The target is thioredoxin from Nautilia.

Target sequence: MKKLFFLLLGVYLFASNLNWYSDYKKAFEVAKKENKYVMVDISKHDCPPCEFMKDTVMSGGDVVKILNSKFVLVEYYADADDIPEKFRKHYFNFTPAILFYTNDGKFITGVYGATSYTHFLEELKKIIKG

Starting nanobody, numbered sequentially along its chain: EVQLQASGGGLVQAGGSLRLSCAASGSIDRINVMAWYRQSPGKERELVAKSNDRVTYYADSVKGRFTISNDAAKNTVDLQMNSLKPEDTAVYYCNADLLIEVGGGLEDIDVWGQGTQVTVSS

Predicted structure:
């Protein structure tokens, strides 16, 4: 009996549950109502560093907790979507590019390319400290 | 009252070098992005290079020949242009995406400097 395999599968099934918007205007409306920040993830398909960020870094317990409590999340795919003009000046044509805004639309910072869980968690903590 | 000042243009022969400098002055809370654009006669303005405290981007036409560098202490961004070609002849503009304090709040603004002419003779 390989109980270890069932435990590992169970842990994966209960990993991150993030809610992604595709309409940034709605995301900013929600962020204002809930007094949250906005995080914009600009990815593309067939992008291993994009997949690493979403599947590994953003699935980590402390990151998921902060993102769900303090941020409204928006995603765009650069190979499929028209990236809104609002984000173009802060998007350096890197994927992934993860951009952070106040709920009234002011740019805070960006994470460009894949980064470690610890570094990403530190960036989130800096943003929510104000 | 926020101003950008570009300098360092001039006339140079093909294969030569120039260094452009852009200085920001005024009541600035934070510089988000600093950039260099250029515009040749009869063409649209194009992005040449941009940077922030994390990343740098270069247009393909200048990659390997131009280098952008920042001096946060002086609020300047420089563009070192090497191996210049006649096709690099243009007016060069610096641009900044800034955070400034207005009326008790913060506001993102986009500021342009006056151009500096770069002419590369064959």
């Amino acid at each position: 009996m390989k109980k270890l395999f069932f435990l590992l599968l169970g842990v994966y099934l209960f990993a991150s549950n993030l809610n992604w918007y595709s309409d940034y205007k709605k995301a900013f409306e929600v962020a204002k109502k809930e007094n949250k920040y906005v995080m914009v993830d600009i990815s593309k398909h067939d992008c291993p560093p994009c997949e690493f960020m979403k599947d590994t870094v953003m699935s980590g317990g402390d990151v998921v907790k902060i993102l769900n409590s303090k941020f409204v999340l928006v995603e765009y795919y650069a190979d499929a979507d028209d990236i809104p003009e609002k984000f173009r000046k802060h998007y350096f044509n890197f994927t992934p590019a993860i951009l952070f805004y106040t709920n009234d639309g002011k740019f805070i910072t960006g994470v460009y390319g894949a980064t470690s869980y610890t570094h990403f968690l530190e960036e989130l903590k800096k943003i929510i400290k104000g | 009252e926020v101003q950008l000042q570009a300098s360092g243009g001039g006339l140079v022969q093909a294969g030569g070098s120039l260094r452009l400098s852009c200085a920001a002055s005024g009541s600035i809370d934070r510089i988000n992005v600093m950039a260099w654009y250029r515009q040749s006669p009869g063409k649209e303005r194009e992005l040449v290079a941009k940077s922030n405290d994390r990343v740098t981007y270069y247009a393909d036409s200048v990659k390997g020949r131009f280098t952008i560098s920042n001096d946060a202490a002086k609020n300047t961004v420089d563009l070192q242009m090497n191996s210049l070609k006649p096709e690099d002849t243009a007016v060069y503009y610096c641009n900044a995406d800034l955070l400034i304090e207005v009326g008790g709040g913060l506001e993102d603004i986009d500021v342009w400097g006056q151009g500096t002419q770069v002419t590369v003779s064959s």

All structures and outcomes here come from computational predictions, not measurements.

What happens when the binder's Leu106, in CDR3, is changed to Ile? The variant is expected to bind about as well as before. Leucine's backbone hydrogen bond to target Lys106 gives way to isoleucine resting against the same residue, apparently an even trade. The starting design remains the template, the best design so far, on which each step builds.

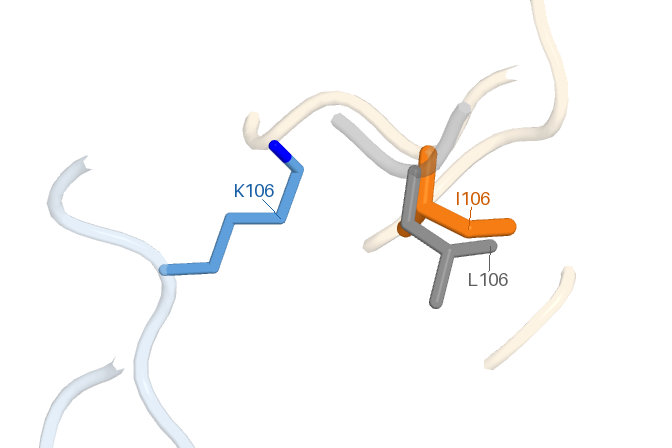
Leu106 to Ile beside target Lys106, with the old side chain gray, the new one orange and the target blue. Each close-up shows one of several predicted models, with close polar atoms joined by dashes; the text counts only contacts that most of the models share.

What about Arg30 to Leu, Val55 to Phe and Asp108 to Gln together? This is expected to be a weaker binder. In the template, Arg30 hydrogen bonds to the backbone of target Phe107 and Ile108, Val55 sits against target Phe92, Phe94 and Tyr112, and Asp108 only grazes the surface. The variant cannot be placed reliably, so the cause is unclear.

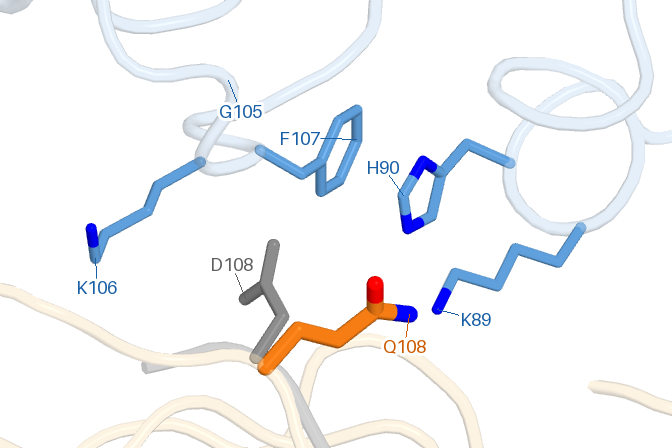
Asp108 to Gln, overlaid on the template's pose, near target Lys89, His90, Lys106 and Phe107.

How does CDR1 respond to Arg30 to Ala and Asn32 to Ser? Binding is predicted to weaken, and no dependable pose emerges. Alanine cannot make arginine's side-chain hydrogen bonds, and serine has less reach toward target Phe107 than asparagine. Either loss could matter.

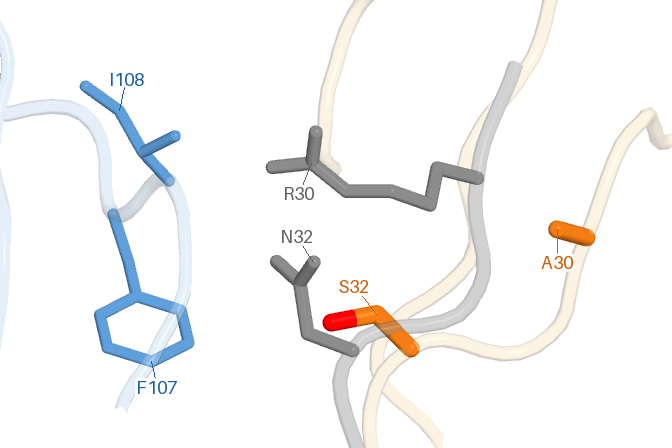
Arg30 to Ala and Asn32 to Ser beside target Phe107 and Ile108.

What do Lys50 to Ser and Thr56 to Ser in CDR2, plus Asp108 to Ala in CDR3, do? The result is expected to be a much stronger binder, and it becomes the template. Lys50 lay against target Phe92 and hydrogen bonded to the backbone of target Lys89. Serine keeps that bond and nestles against Lys89 itself, while binder positions 56 and 108 stay peripheral.

The binder also shifts. Its Val33 gains contact with target Lys89 and His90, and its Asn32 bonds to the backbone of target Ile108, though its Arg30 and Arg54 lose contacts. A smaller residue at 50 may let the surfaces settle together, but this step cannot separate the three mutations.

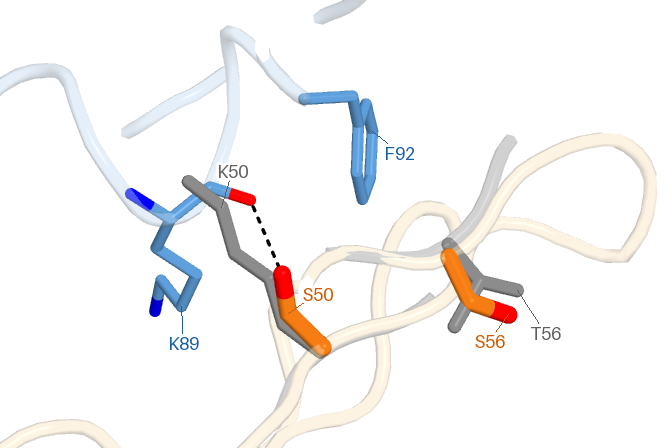
Lys50 to Ser and Thr56 to Ser near target Lys89 and Phe92, with the old binder overlaid on the new pose.

What follows from Ser50 to Leu with Ala108 to Val? A much weaker binder is expected, with no reliable pose. Leucine lacks serine's hydroxyl and may crowd target Lys89. Ala108 only brushes target Lys106 and Phe107, although valine there could also contribute.

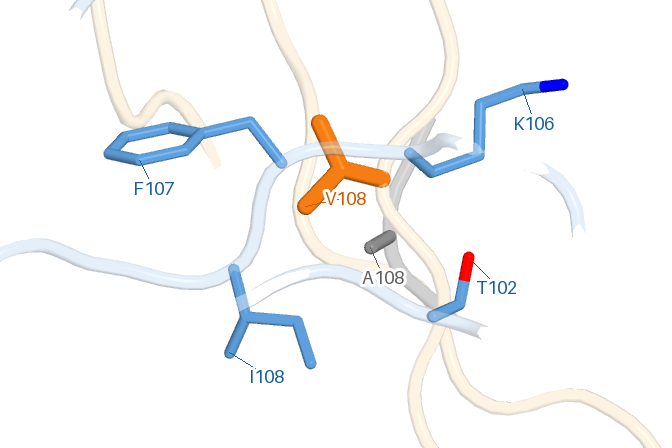
Ala108 to Val, overlaid on the template's pose, near target Lys106, Phe107 and Ile108.

How does Val33 to Ser fare on its own? It is expected to make a much weaker binder. This CDR1 valine fits against target Lys89, His90, Phe92 and Phe107, a patch that serine hardly reaches. A salt bridge from binder Asp110 to target Lys89 also disappears. The aromatic rings and lysine's carbon chain seem to need a nonpolar partner.

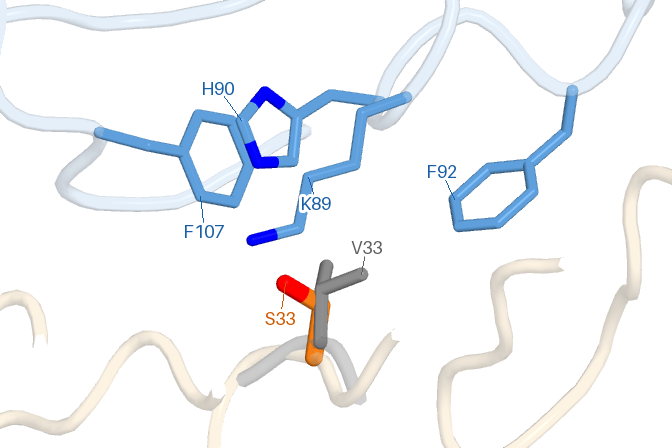
Val33 to Ser among target Lys89, His90, Phe92 and Phe107.

What if Asn32 to Lys, Ser50 to Ala and Leu106 to Ile are combined? The prediction is a much weaker binder. Lys32 contacts target Phe107 and Thr109 but gives up the hydrogen bond to target Ile108. Ala50 still meets target Lys89 without bonding to its backbone, and position 106 makes no lasting contact either way. The lost hydrogen bonds are plausible causes, as is the added charge.

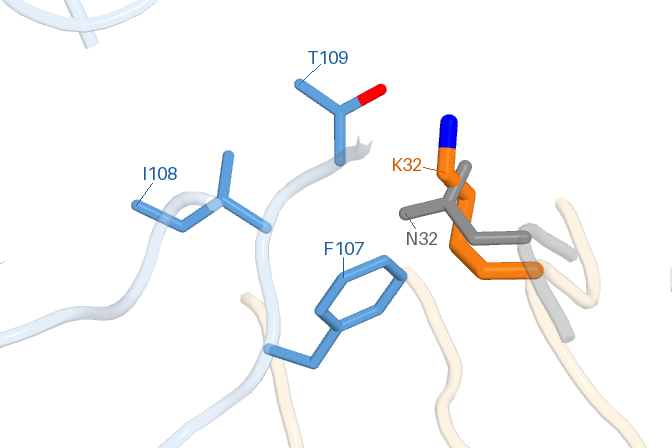
Asn32 to Lys beside target Phe107, Ile108 and Thr109.

And Asn32 to Leu with Leu106 to Ile? This pair is expected to give a stronger binder, and both mutations join the template. Leu32 trades asparagine's hydrogen bond for nonpolar contact with target Phe107 and Ile108, so that bond appears dispensable. Ile106 only skims target Gly130 and was neutral in the starting design, making Leu32 the likelier contributor, though it is not tested alone.

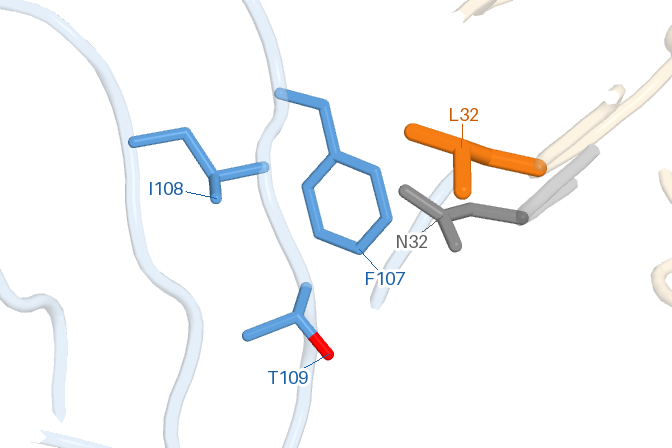
Asn32 to Leu beside target Phe107, Ile108 and Thr109.

Where do Val33 to Tyr, Ser50 to Trp and Asn95 to Asp lead? They are expected to yield a weaker binder. All three original residues contact target Lys89, Asn95 through a hydrogen bond. The variant docks differently, with both new rings against target Pro48 and Pro49 and Asp95 lacking a steady partner. The rings are probably too large for the original site.

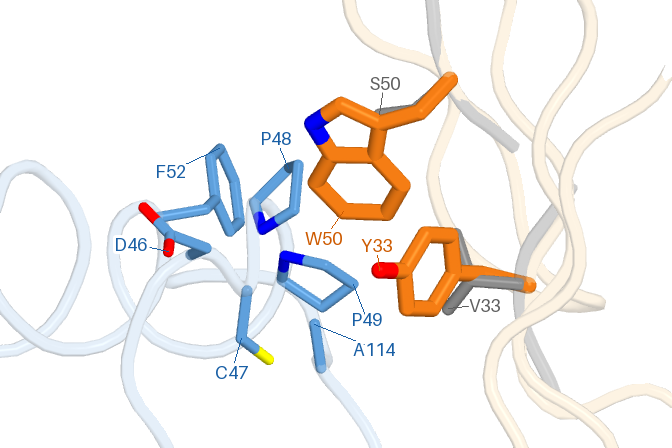
Val33 to Tyr and Ser50 to Trp near target Pro48, Pro49, Phe52 and Ala114, with the old binder overlaid on the new pose.

What does Val55 to Leu do by itself? The design is expected to be a stronger binder and becomes the template. In CDR2, valine was touching target Phe92 and Phe94, and leucine keeps both while reaching Tyr112. Its extra carbon seems to cover this aromatic cluster more fully.

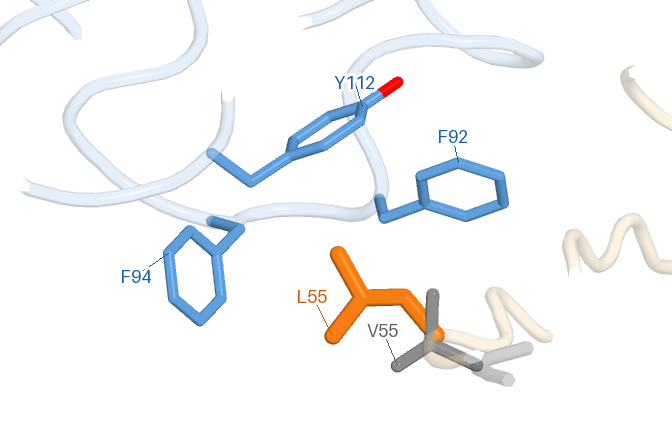
Val55 to Leu against target Phe92, Phe94 and Tyr112.

How about Leu55 to Thr, Ser56 to Phe and Ile109 to Met? Binding is predicted to be much weaker. Thr55 no longer reaches target Tyr112, and binder Leu32 loses target Ile108. Binder positions 56 and 109 remain marginal, which points toward the shorter, more polar threonine without proving it responsible.

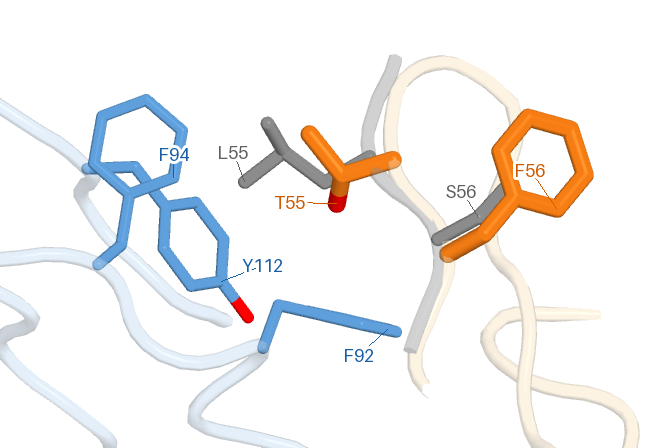
Leu55 to Thr and Ser56 to Phe near target Phe92, Phe94 and Tyr112.

What comes of Asn52 to Phe, Ala108 to Asp and Asp110 to Glu? This variant is expected to be a weaker binder. Phe52 extends asparagine's contact with target Phe92 to Phe107 and Tyr112. Asp108 leans on target Lys106, while the salt bridge from position 110 moves from that lysine to target Lys89. However, binder Leu32 loses target Phe107 and Ile108, and binder Val33 loses target Phe92. The new contacts may be displacing more useful ones.

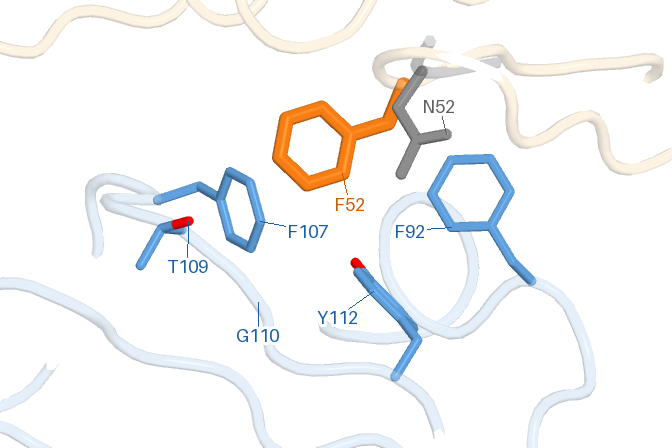
Asn52 to Phe among target Phe92, Phe107 and Tyr112.

What is the effect of Ser50 to Lys, Leu55 to Ile and Ala108 to Asp? A much weaker binder is predicted. Ile55 keeps leucine's aromatic partners, but Lys50 leaves target Lys89 for Phe92, and Asp108 has no stable contact. The pose shifts, and despite new hydrogen bonds from binder Arg30 and Arg54, its Val33 parts from target Lys89 and His90. With two starting residues restored, this resembles the earlier shift in reverse.

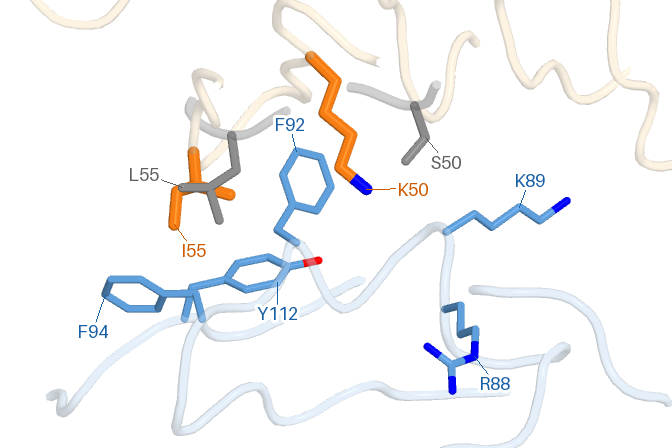
Leu55 to Ile and Ser50 to Lys near target Lys89, Phe92, Phe94 and Tyr112.

How does the template take Arg54 to Lys, Asp97 to Asn and Asp110 to His? It is expected to become a much weaker binder, with no trustworthy pose. Arg54 had no consistent partner, but Asp97 formed a salt bridge with target Lys89 and a hydrogen bond with His90, and Asp110 paired with target Lys106. Removing both negative charges opposite those lysines is the likely cost.

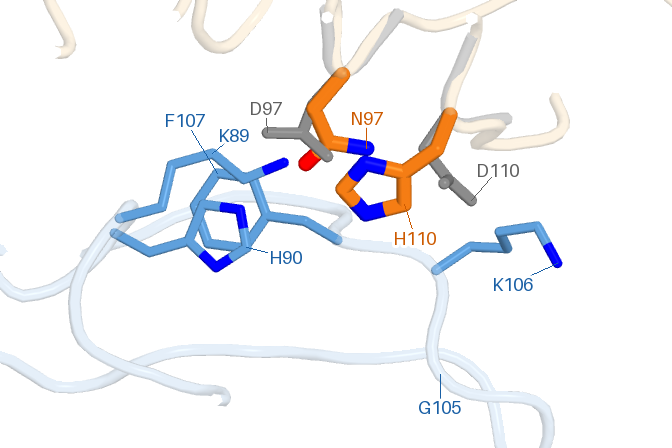
Asp97 to Asn and Asp110 to His, overlaid on the template's pose, near target Lys89, His90 and Lys106.

What about Ser50 to Ile alone? The expected result is a much weaker binder that cannot be docked with confidence. A bulky, branched side chain with no hydroxyl probably cannot take serine's place against the backbone of target Lys89.

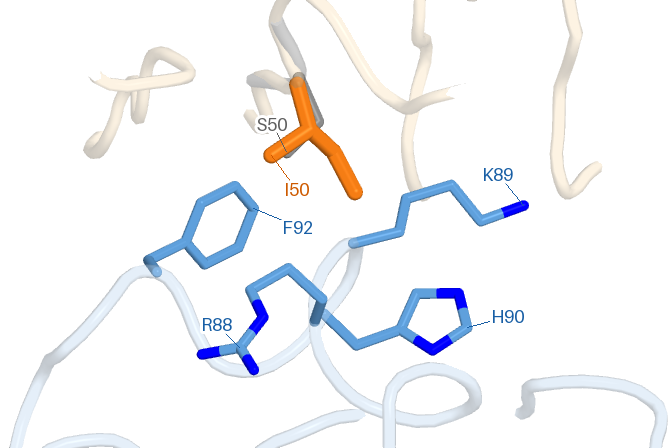
Ser50 to Ile, overlaid on the template's pose, near target Arg88, Lys89, His90 and Phe92.

What does Val33 to Ala change? It is expected to give a weaker binder. Valine's contacts with target Lys89, His90, Phe92 and Phe107 dwindle to a light touch on His90. Together with the serine result, this suggests the position needs enough bulk as well as nonpolar character.

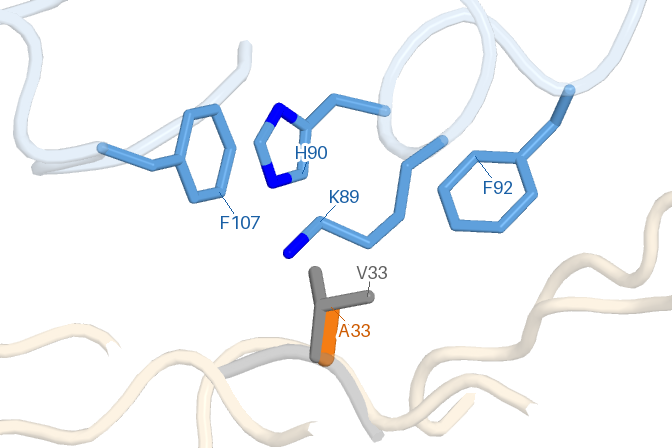
Val33 to Ala among target Lys89, His90, Phe92 and Phe107.

How do Ser50 to Lys and Asn52 to Gly work out? The prediction is much weaker binding, with no reliable pose. Lysine may crowd serine's spot by target Lys89, while glycine removes the side chain that met target Phe92 and may loosen CDR2. Their effects cannot be told apart here.

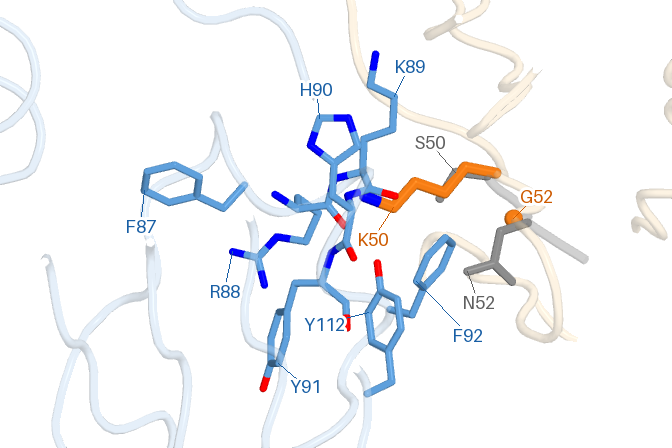
Ser50 to Lys and Asn52 to Gly, overlaid on the template's pose, near target Lys89, His90, Phe92 and Tyr112.

The best design overall carries Asn32 to Leu, Lys50 to Ser, Val55 to Leu, Thr56 to Ser, Leu106 to Ile and Asp108 to Ala. It is expected to be a much stronger binder than the starting nanobody, and its interface is predicted with confidence.

Final sequence: EVQLQASGGGLVQAGGSLRLSCAASGSIDRILVMAWYRQSPGKERELVASSNDRLSYYADSVKGRFTISNDAAKNTVDLQMNSLKPEDTAVYYCNADLLIEVGGGIEAIDVWGQGTQVTVSS

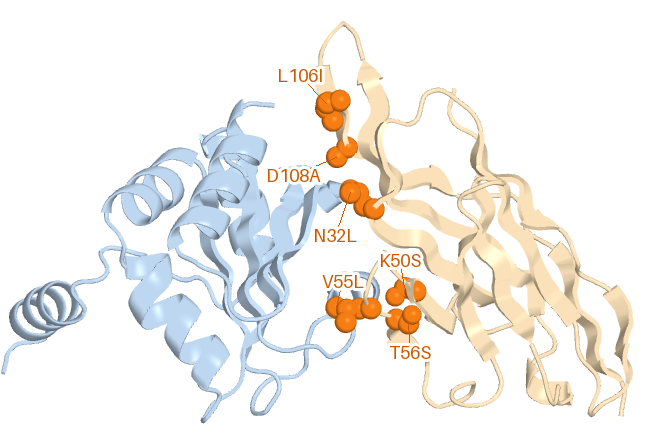
The final complex, with the target pale blue, the binder pale orange and the side chains that differ from the start as orange spheres.

The predictions favor a binder that surrounds target Lys89. Binder Asp97 supplies the opposite charge, Asn95 adds a hydrogen bond, and a small, polar Ser50 bonds to the lysine's backbone, with Ala35, Tyr37 and Leu47 close around it. A second acidic binder residue, Asp110, pairs with target Lys106.

The target's aromatic surface appears to suit medium-sized nonpolar side chains: leucine at binder position 32 against target Phe107 and Ile108, valine at 33 against His90, Phe92 and Phe107, and leucine at 55 across Phe92, Phe94 and Tyr112. Binder Asn52 and Tyr57 complete the cover of target Phe92.

The clearest things to avoid are shrinking Val33 and adding bulk at position 50. Less directly, the combined mutations argue against neutralizing Asp97 and Asp110, placing a short polar residue at 55, or putting large rings at 33 and 52.